The target is a DsrE/DsrF-like family protein from Alphaproteobacteria.

Target sequence: MDVLLHITSPDAARIGASLGRALSEQGASWGCFLTNDGVKALVDPAFAVASKNAARVAVCEHSWDLHMAGLDCPVERGSQTVNSALMAEAGRVISL

Starting nanobody, numbered sequentially along the chain: QVQLQESGGGLVQAGGSLRLSCAASGNTSGIFSAGWYRQAPGKEREFVASIIGGRVPEYADSVKGRFTISRDNAKNTVYLQMNSLKPEDTAVYYCAVLVLRGGSIRDADLYWGQGTQVTVSS

A model of the two together, with the target as the first chain:
């Protein structure tokens, strides 16, 4: 995986979508890990559409349960182990 | 195949209120989130408000405290209560829904309404 986007707030949804779209257009492999309030970015229309082309999209399971309270999670739920594995596999990590 | 019909737009004086409705019909199972966006002449479409699972609202800073989004799941209808309207709120308001058919973002479909005009006169 070439790039991991690390999303920590809902305000990053549109920027994350634009960057993910650009990475996909350039043929780069990218993924996203969403944590804290950033789990809300999944519902932004532009982010949701862009993330369909990501190699991997995961949310912090604790953050999802805290902020999304009982909603079914539409992506992989991950612990610290998943986040650490993604960061180790990525060539670059971009925090948004 | 989800159809969205906005209603409730119109002309109102500054300080007034309007309530927008977005009724979803067709195969409405799997609606994950719904929201309102607006576009003024010569500007790009901008986020106004969204509601996730009928429970988790989010608002643009410019409308916080004045607008309230809600959803009636039984009617598959999303509402935007707009209070203390200002001339700068004048725009076409669009409803959007994100649908997850298989419970995964990979199967997400995005649907837009045709828009409803809101005009706030000074």
């Amino acid at each position: 995986m070439d790039v991991l986007l690390h999303i920590t707030s809902p305000d990053a949804a549109r920027i994350g979508a634009s960057l993910g779209r650009a990475l996909s257009e350039q043929g780069a492999s990218w993924g996203c890990f969403l944590t804290n309030d950033g789990v809300k970015a999944l519902v932004d229309p532009a982010f949701a559409v862009a993330s369909k082309n990501a190699a991997r999209v995961a949310v912090c399971e604790h953050s999802w349960d805290l902020h999304m309270a009982g909603l079914d999670c539409p992506v992989e739920r991950g612990s610290q182990t998943v986040n650490s594995a993604l960061m180790a596999e990525a060539g670059r990590v971009i925090s948004l | 195949q989800v159809q969205l019909q906005e209603s409730g737009g119109g002309l109102v004086q500054a300080g007034g209120s309007l309530r927008l409705s977005c009724a979803a019909s067709g195969n409405t199972s799997g609606i994950f989130s719904a929201g309102w966006y607006r576009q003024a002449p010569g500007k790009e479409r901008e986020f106004v408000a969204s509601i996730i699972g009928g429970r988790v609202p989010e608002y643009a800073d410019s409308v916080k405290g004045r607008f309230t989004i809600s959803r009636d799941n039984a009617k598959n209808t999303v509402y935007l209560q707009m209070n203390s309207l200002k001339p700068e709120d004048t725009a076409v308001y669009y409803c959007a829904v994100l649908v997850l058919r298989g419970g995964s973002i990979r199967d997400a479909d995005l649907y837009w309404g045709q828009g409803t005009q809101v005009t706030v006169s000074s």

All structures and binding effects here are predicted, not measured, and could be mistaken.

The first mutant is Arg106→Lys, in the nanobody's CDR3 loop, where the arginine hydrogen-bonds to the target backbone at Lys52 and Ala54. The mutation is predicted to be neutral, so the starting design remains the template, the sequence on which the next mutant is built. Lysine only grazes those residues, while the binder's framework Tyr37 gains a hydrogen bond to target Asp44. The arginine's bonds seem dispensable.

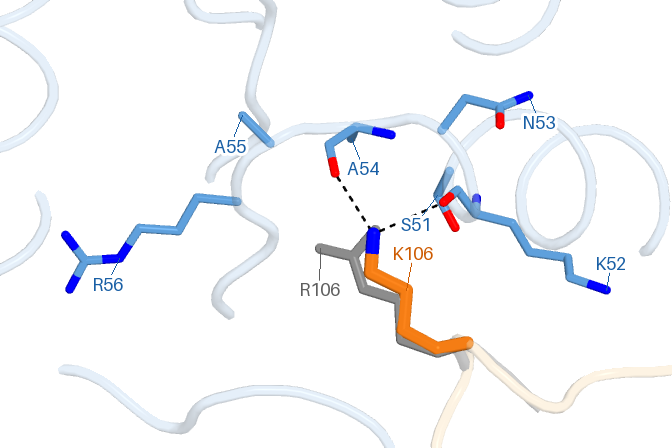
Arg106→Lys beside target Lys52 and Ala54, with the old side chain in gray, the new one in orange and target residues in blue. Dashes in these pictures mark polar contacts in a single prediction; the text follows the consensus of the predictions, so the two can differ.

Ile52→Ala shortens a CDR2 side chain that rests against target Lys40, Val43, Met68 and Leu71. This is expected to enhance affinity, and the mutant becomes the template. Alanine makes only light contact with Val43, Met68 and Leu71. Reduced contact does not itself explain a gain, but the branched isoleucine may have been crowding this patch and keeping CDR2 from settling.

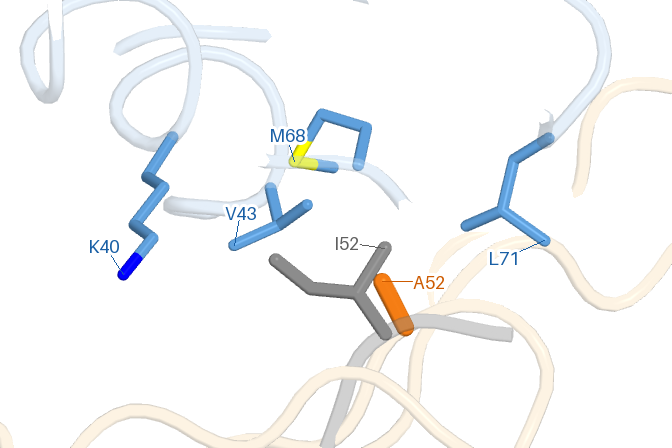
Ile52→Ala with target Lys40, Val43, Met68 and Leu71.

Leu98→Ser + Ile105→Val changes two CDR3 residues that both touch target Ala48. Ile105 also contacts target Val75 and shares a backbone-to-backbone hydrogen bond with Pro74. The pair is predicted to be beneficial and is carried forward. Ser98 lies against target Pro45, and Val105 keeps the backbone bond while touching Pro74 and Val75.

Elsewhere, binder Ser33 gains a hydrogen bond to the backbone of target Val43, and binder Tyr37 trades its packing against Pro45 for hydrogen bonds to target Asp44 and the Ala46 backbone. Binder Phe32 loses contact with target Trp64. Smaller side chains may let these polar bonds form, though neither mutation can be credited alone.

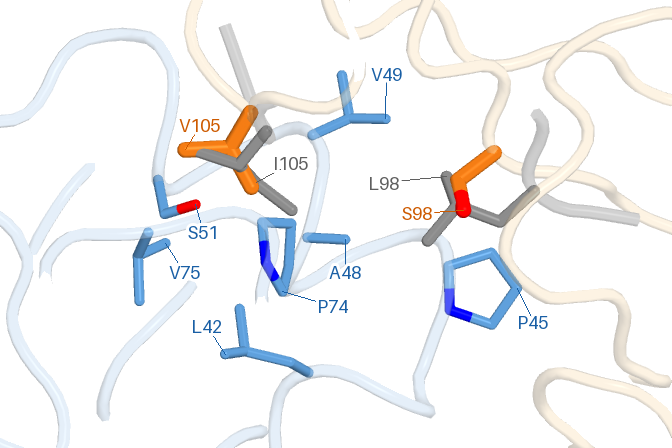
Leu98→Ser + Ile105→Val near target Pro45, Ala48, Pro74 and Val75.

In CDR1, Ser33→Leu replaces the serine that now sits against target Val43 and bonds to its backbone. The mutant is expected to be a much weaker binder and is dropped. No reliable bound arrangement emerges, so there are no new contacts to read. Leucine has no hydroxyl to make the bond and is probably too large for the space.

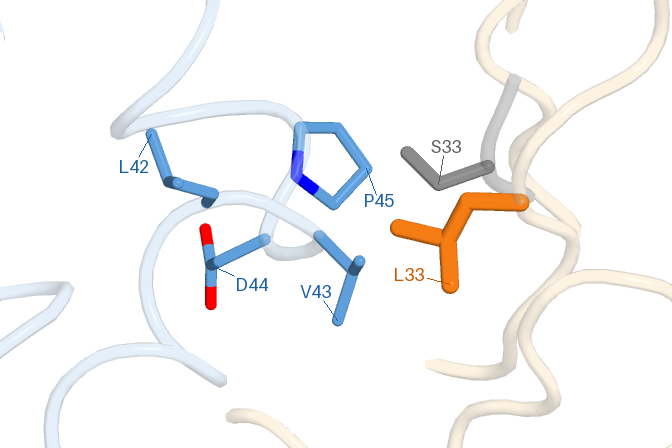
Ser33→Leu with target Leu42, Val43, Asp44 and Pro45.

Phe32→Val + Glu58→Tyr + Tyr59→His spans CDR1 and CDR2. Phe32 touches target Leu42 and Pro74, Glu58 touches target Pro10 and forms a salt bridge with Lys40, and Tyr59 has no consistent partner. The combination is predicted to be strongly deleterious, and the template stands. Here too, the nanobody cannot be placed on the target with confidence. Removing the charge pair or the aromatic packing could be responsible, but the effects cannot be separated.

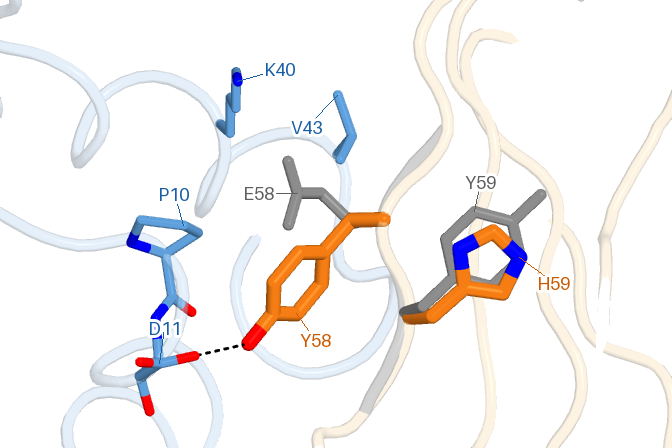
Glu58→Tyr and Tyr59→His near target Pro10, Asp11, Lys40 and Val43.

Next comes Ser33→Gly + Arg106→Lys + Ala108→Asn. Ser33 bonds to the target backbone at Val43, and Arg106 does so at Lys52, Ala54 and Ala55. Ala108, in CDR3, touches target Val49 and bonds to Lys52 through its own backbone. This mutant is predicted to bind far more weakly and is set aside.

Gly33 and Lys106 only brush the target, while Asn108 keeps the backbone bond and leans on Lys52. Binder Ser50 loses its bond to target Val43 and binder Arg55 loses packing against target Ala69 and Leu71, although binder Val56 picks up target Lys40. Since Arg106→Lys looked neutral earlier, suspicion falls on the missing hydroxyl at 33, the larger residue at 108, or both.

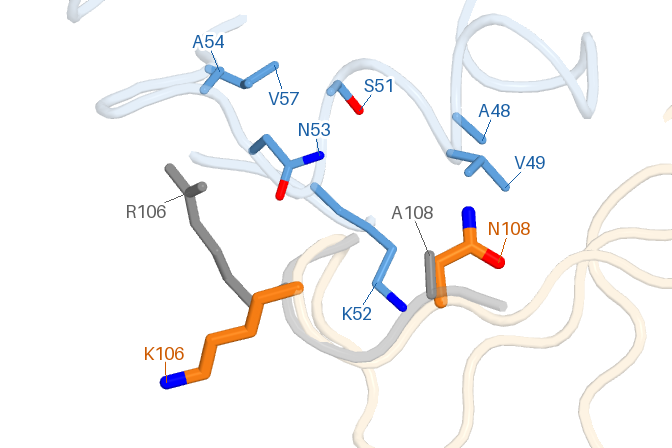
Arg106→Lys and Ala108→Asn beside target Val49, Lys52 and Ala54.

Arg55→Leu + Glu58→Trp + Val105→His alters CDR2 and CDR3. Arg55 bonds to the backbone of target Ala69 and touches Ala69 and Leu71, Glu58 pairs with target Lys40, and Val105 sits on target Pro74 and Val75. Together the mutations are expected to reduce affinity, so they are not kept.

Leu55 retains only packing against Ala69, and Trp58 reaches target Pro10, Ala13 and Asp44. His105 keeps the backbone bond to Pro74, hydrogen-bonds to target Ser51 and touches Val57 and Val75. The new contacts may fail to repay the loss of the salt bridge and the arginine's hydrogen bond.

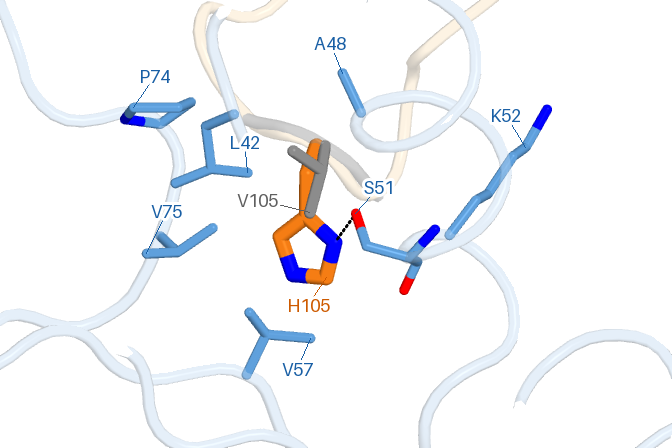
Val105→His among target Ser51, Val57, Pro74 and Val75.

Gly54→Asn + Val105→Ile + Ala108→Ser changes a CDR2 glycine with no lasting target contact, the valine on target Pro74 and Val75, and the alanine beside target Val49 and Lys52. The mutant is predicted to bind more tightly and becomes the template. The restored Ile105 regains target Ala48, and both it and Ser108 keep their backbone bonds. Asn54 finds no steady partner, and binder Arg55 loses target Leu71.

Isoleucine's extra carbon may fill the hydrophobic site better, though its contribution is not isolated. Its return also hints that Ser98 was the useful half of the earlier pair.

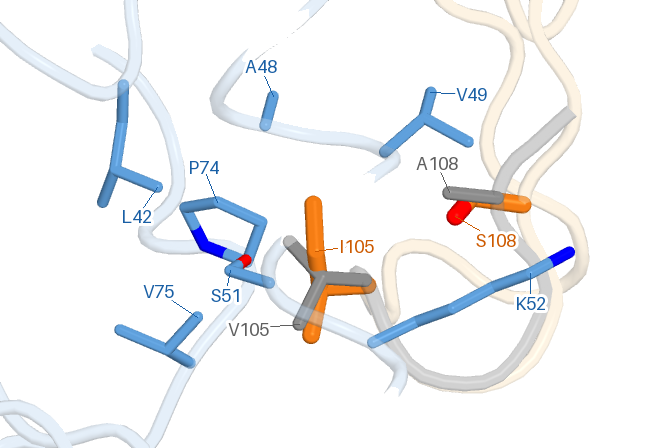
Val105→Ile and Ala108→Ser with target Ala48, Val49, Lys52, Pro74 and Val75.

Ser33→Thr + Ser104→Gln + Ile105→Tyr enlarges the serine bonded to target Val43, a CDR3 serine that skims target Pro74, and the isoleucine on target Ala48 and Val75. This is expected to hurt considerably, and the template is unchanged. Thr33 touches Val43 and Pro45 but lacks the hydrogen bond, and Gln104 still hardly meets Pro74.

Tyr105 packs widely, including against target Leu42 and Phe47, and bonds to the backbone of Leu42 and Ala48, while binder Arg106 loses its bond to target Lys52. For all its contacts, the ring may be too bulky, or the lost bond at 33 may dominate.

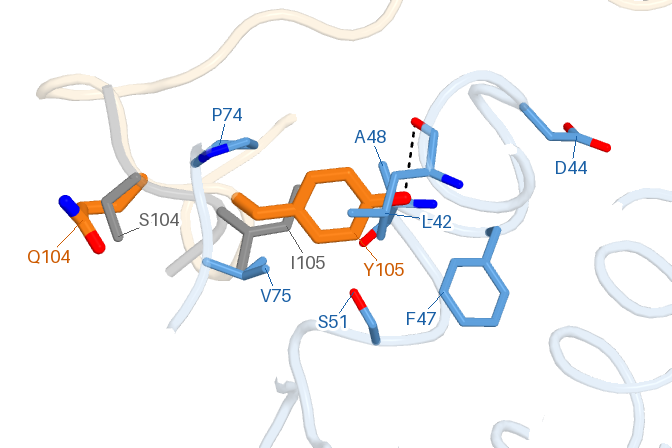
Ser104→Gln and Ile105→Tyr near target Leu42, Phe47, Ala48 and Pro74.

In Arg55→Phe + Leu110→Ser, the original arginine lies against target Ala69, and the CDR3 leucine covers target Pro45, Ala46 and Val49. The result is expected to be a far weaker binder and is discarded. Phe55 spreads over target Met68 through Leu71, but Ser110 holds only Val49. Binder Tyr37 stops packing against Ala46, and binder Ser50 loses its bond to target Val43. One plausible reading is that uncovering the hydrophobic helix surface costs more than the ring gains on the loop.

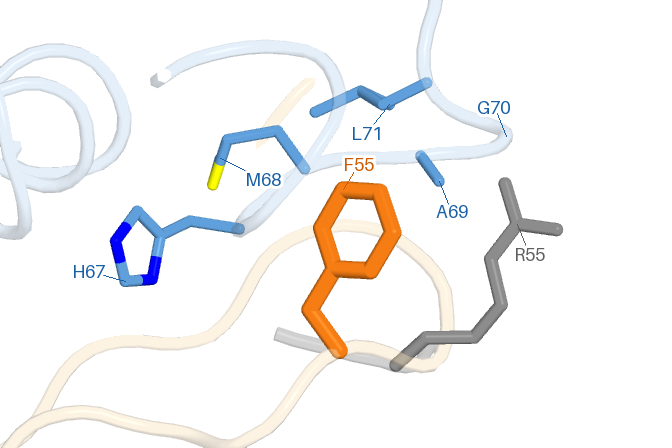
Arg55→Phe beside target Met68, Ala69, Gly70 and Leu71.

Phe32→Met + Ile51→Leu + Ser108→Tyr puts a mutation in each CDR. Phe32 rests on target Pro74, Ile51 just reaches target Val43, and the Ser108 backbone bonds to target Lys52. The set is expected to reduce affinity sharply and is not adopted. The modelled complex is too uncertain to supply an explanation. A large ring at 108 could obstruct docking, but either of the other mutations could contribute.

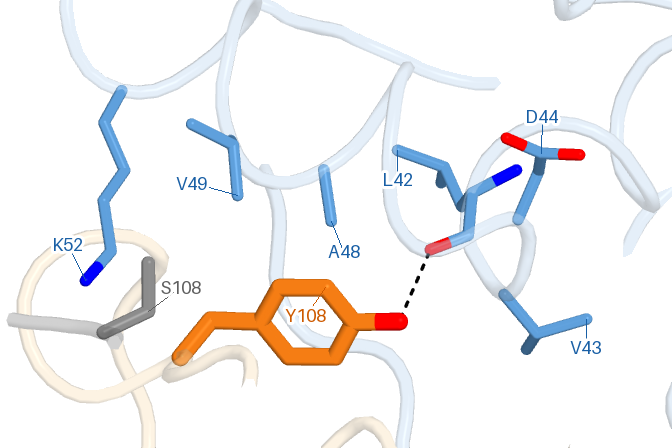
Ser108→Tyr with target Ala48, Val49 and Lys52.

Arg106→His revisits the arginine that bonds to the target backbone at Lys52, Ala54 and Ala55. It is expected to leave affinity about the same, and the template keeps arginine. Histidine retains only the bond to Lys52. As with lysine, giving up hydrogen bonds here seems to cost little, perhaps because water can satisfy the same backbone groups.

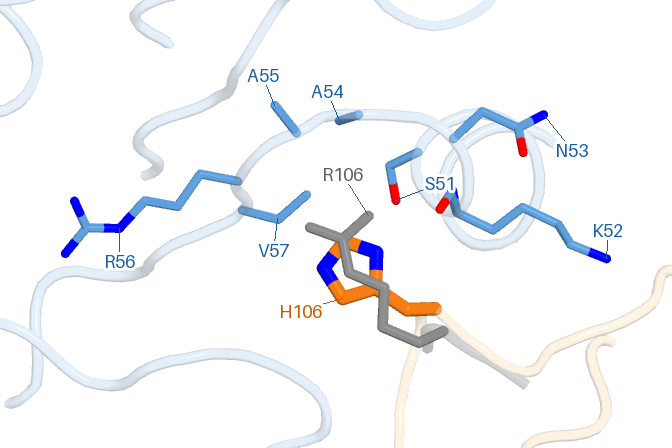
Arg106→His alongside target Lys52, Ala54 and Ala55.

Gly35→Asn adds a side chain at a CDR1 position in faint contact with target Pro45. The mutation is predicted to be highly deleterious, so glycine stays. Asn35 presses against Pro45, and binder Tyr37 takes up contact with that proline while losing its packing and hydrogen bond at target Ala46. The binder's framework Phe47 also loses target Arg14. Glycine probably leaves room for the proline, and filling that room disturbs the neighbors.

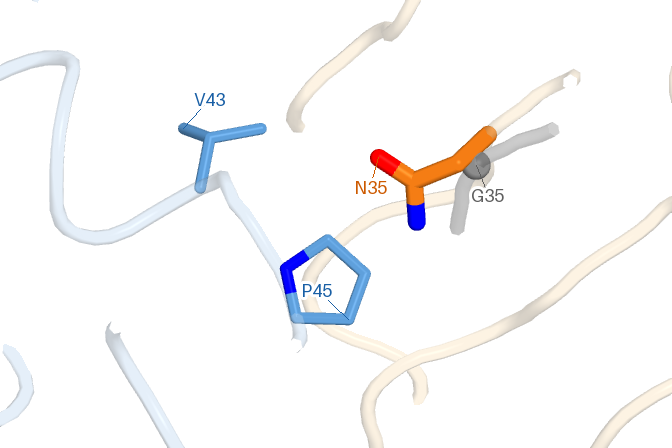
Gly35→Asn next to target Val43 and Pro45.

Ser108→Trp replaces the small residue whose backbone bonds to target Lys52. This mutant is predicted to bind much more weakly and is not retained. Tryptophan keeps the bond and contacts target Ala48, Val49, Lys52 and Pro74. However, binder Ile105 exchanges target Ala48 for Val57, and binder Glu58 loses its salt bridge with target Lys40. The ring seems to act as a wedge that shifts the wider interface, which would fit the poor predictions for mutants carrying asparagine or tyrosine here.

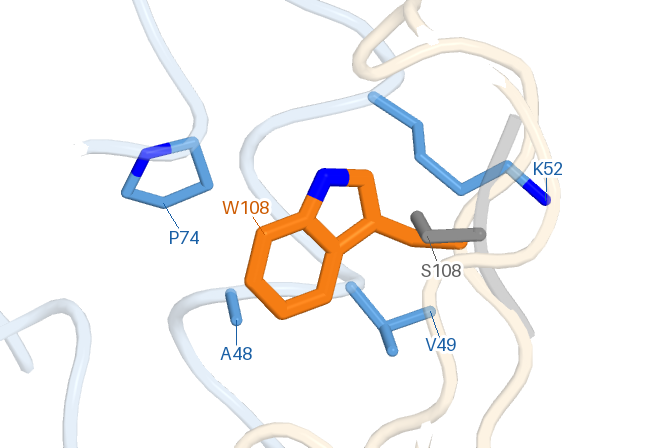
Ser108→Trp among target Ala48, Val49, Lys52 and Pro74.

Gly30→Ser changes a CDR1 residue with no persistent target contact. It is predicted to be neutral, and the template stays as it is. Serine does not engage the target either, which likely explains why it is tolerated.

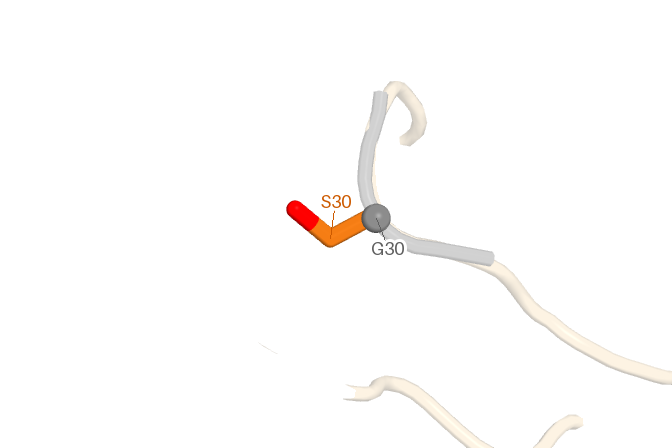
Gly30→Ser, with no target residue near enough to be drawn.

Val56→Ile + Ile105→Leu + Ser108→Trp involves the CDR2 valine on target Met68 and Leu71, the isoleucine that touches target Ala48 and Val75 and bonds to Pro74, and the serine bonded to target Lys52. The combination is expected to hurt binding greatly and is rejected. Ile56 keeps the same partners, but Leu105 sits on target Val57 and Val75 without the backbone bond to Pro74. Trp108 again lies across Ala48, Val49, Lys52 and Pro74, and binder Arg55, Arg106 and Leu110 all shed some contact. Tryptophan alone was enough for a large predicted loss, so the two milder substitutions cannot be judged.

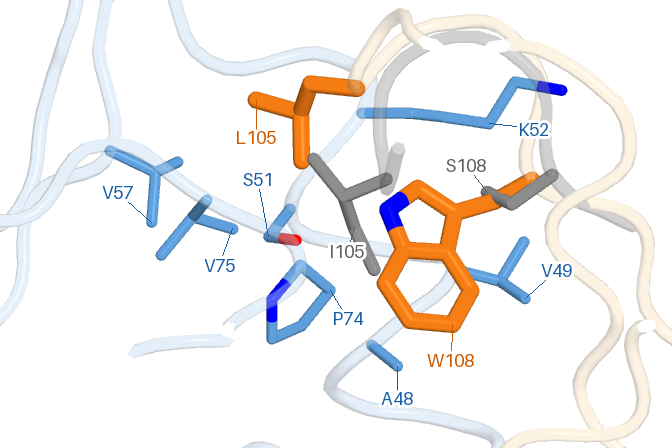
Ile105→Leu and Ser108→Trp near target Ala48, Lys52, Val57, Pro74 and Val75.

The best design overall carries Ile52→Ala + Gly54→Asn + Leu98→Ser + Ala108→Ser, with position 105 back at isoleucine. It is predicted to bind far more tightly than the starting nanobody, and its interface is modelled with confidence.

Final sequence: QVQLQESGGGLVQAGGSLRLSCAASGNTSGIFSAGWYRQAPGKEREFVASIAGNRVPEYADSVKGRFTISRDNAKNTVYLQMNSLKPEDTAVYYCAVSVLRGGSIRDSDLYWGQGTQVTVSS

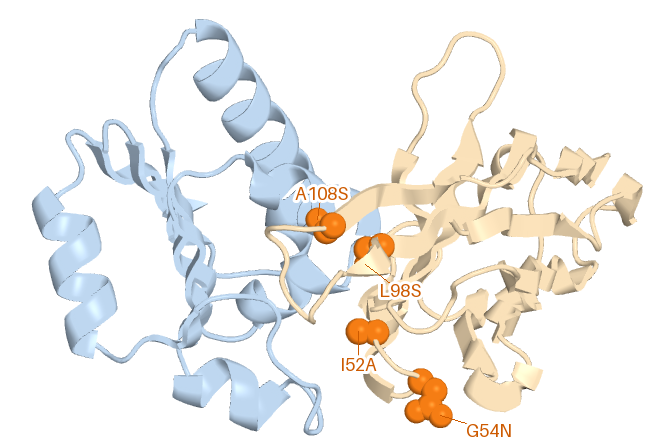
The whole final complex, with the target in pale blue, the binder in pale orange and side chains that differ from the start as orange spheres.

The predictions favor a binder that meets the target's Val43 to Ala46 stretch with small side chains and well-placed hydroxyls. Binder Gly35, Ala52 and Ser98 appear to leave room, Ser33 and Ser50 bond to the Val43 backbone, and Tyr37 bonds to Asp44 and Ala46.

Around that center, they favor hydrophobic cover: binder Phe32 and Leu100 on target Pro74, Val56 on target Met68 and Leu71, and Leu110 on target Pro45, Ala46 and Val49. Position 105 does best with isoleucine or valine, its backbone bonded to Pro74. Position 108 bonds through its backbone and suits serine or alanine. The binder's acidic Glu58 and Asp109 pair with target Lys40 and Lys52, respectively, though neither was mutated alone. Positions 30 and 106 tolerate the substitutions tried.

The clearest thing to avoid is added bulk at binder positions 33, 35 and 108. Combinations that remove the Glu58 charge, the Phe32 ring or the Leu110 side chain are also disfavored. Against this target, a larger side chain often gains contacts of its own while the design as a whole is predicted to bind more weakly.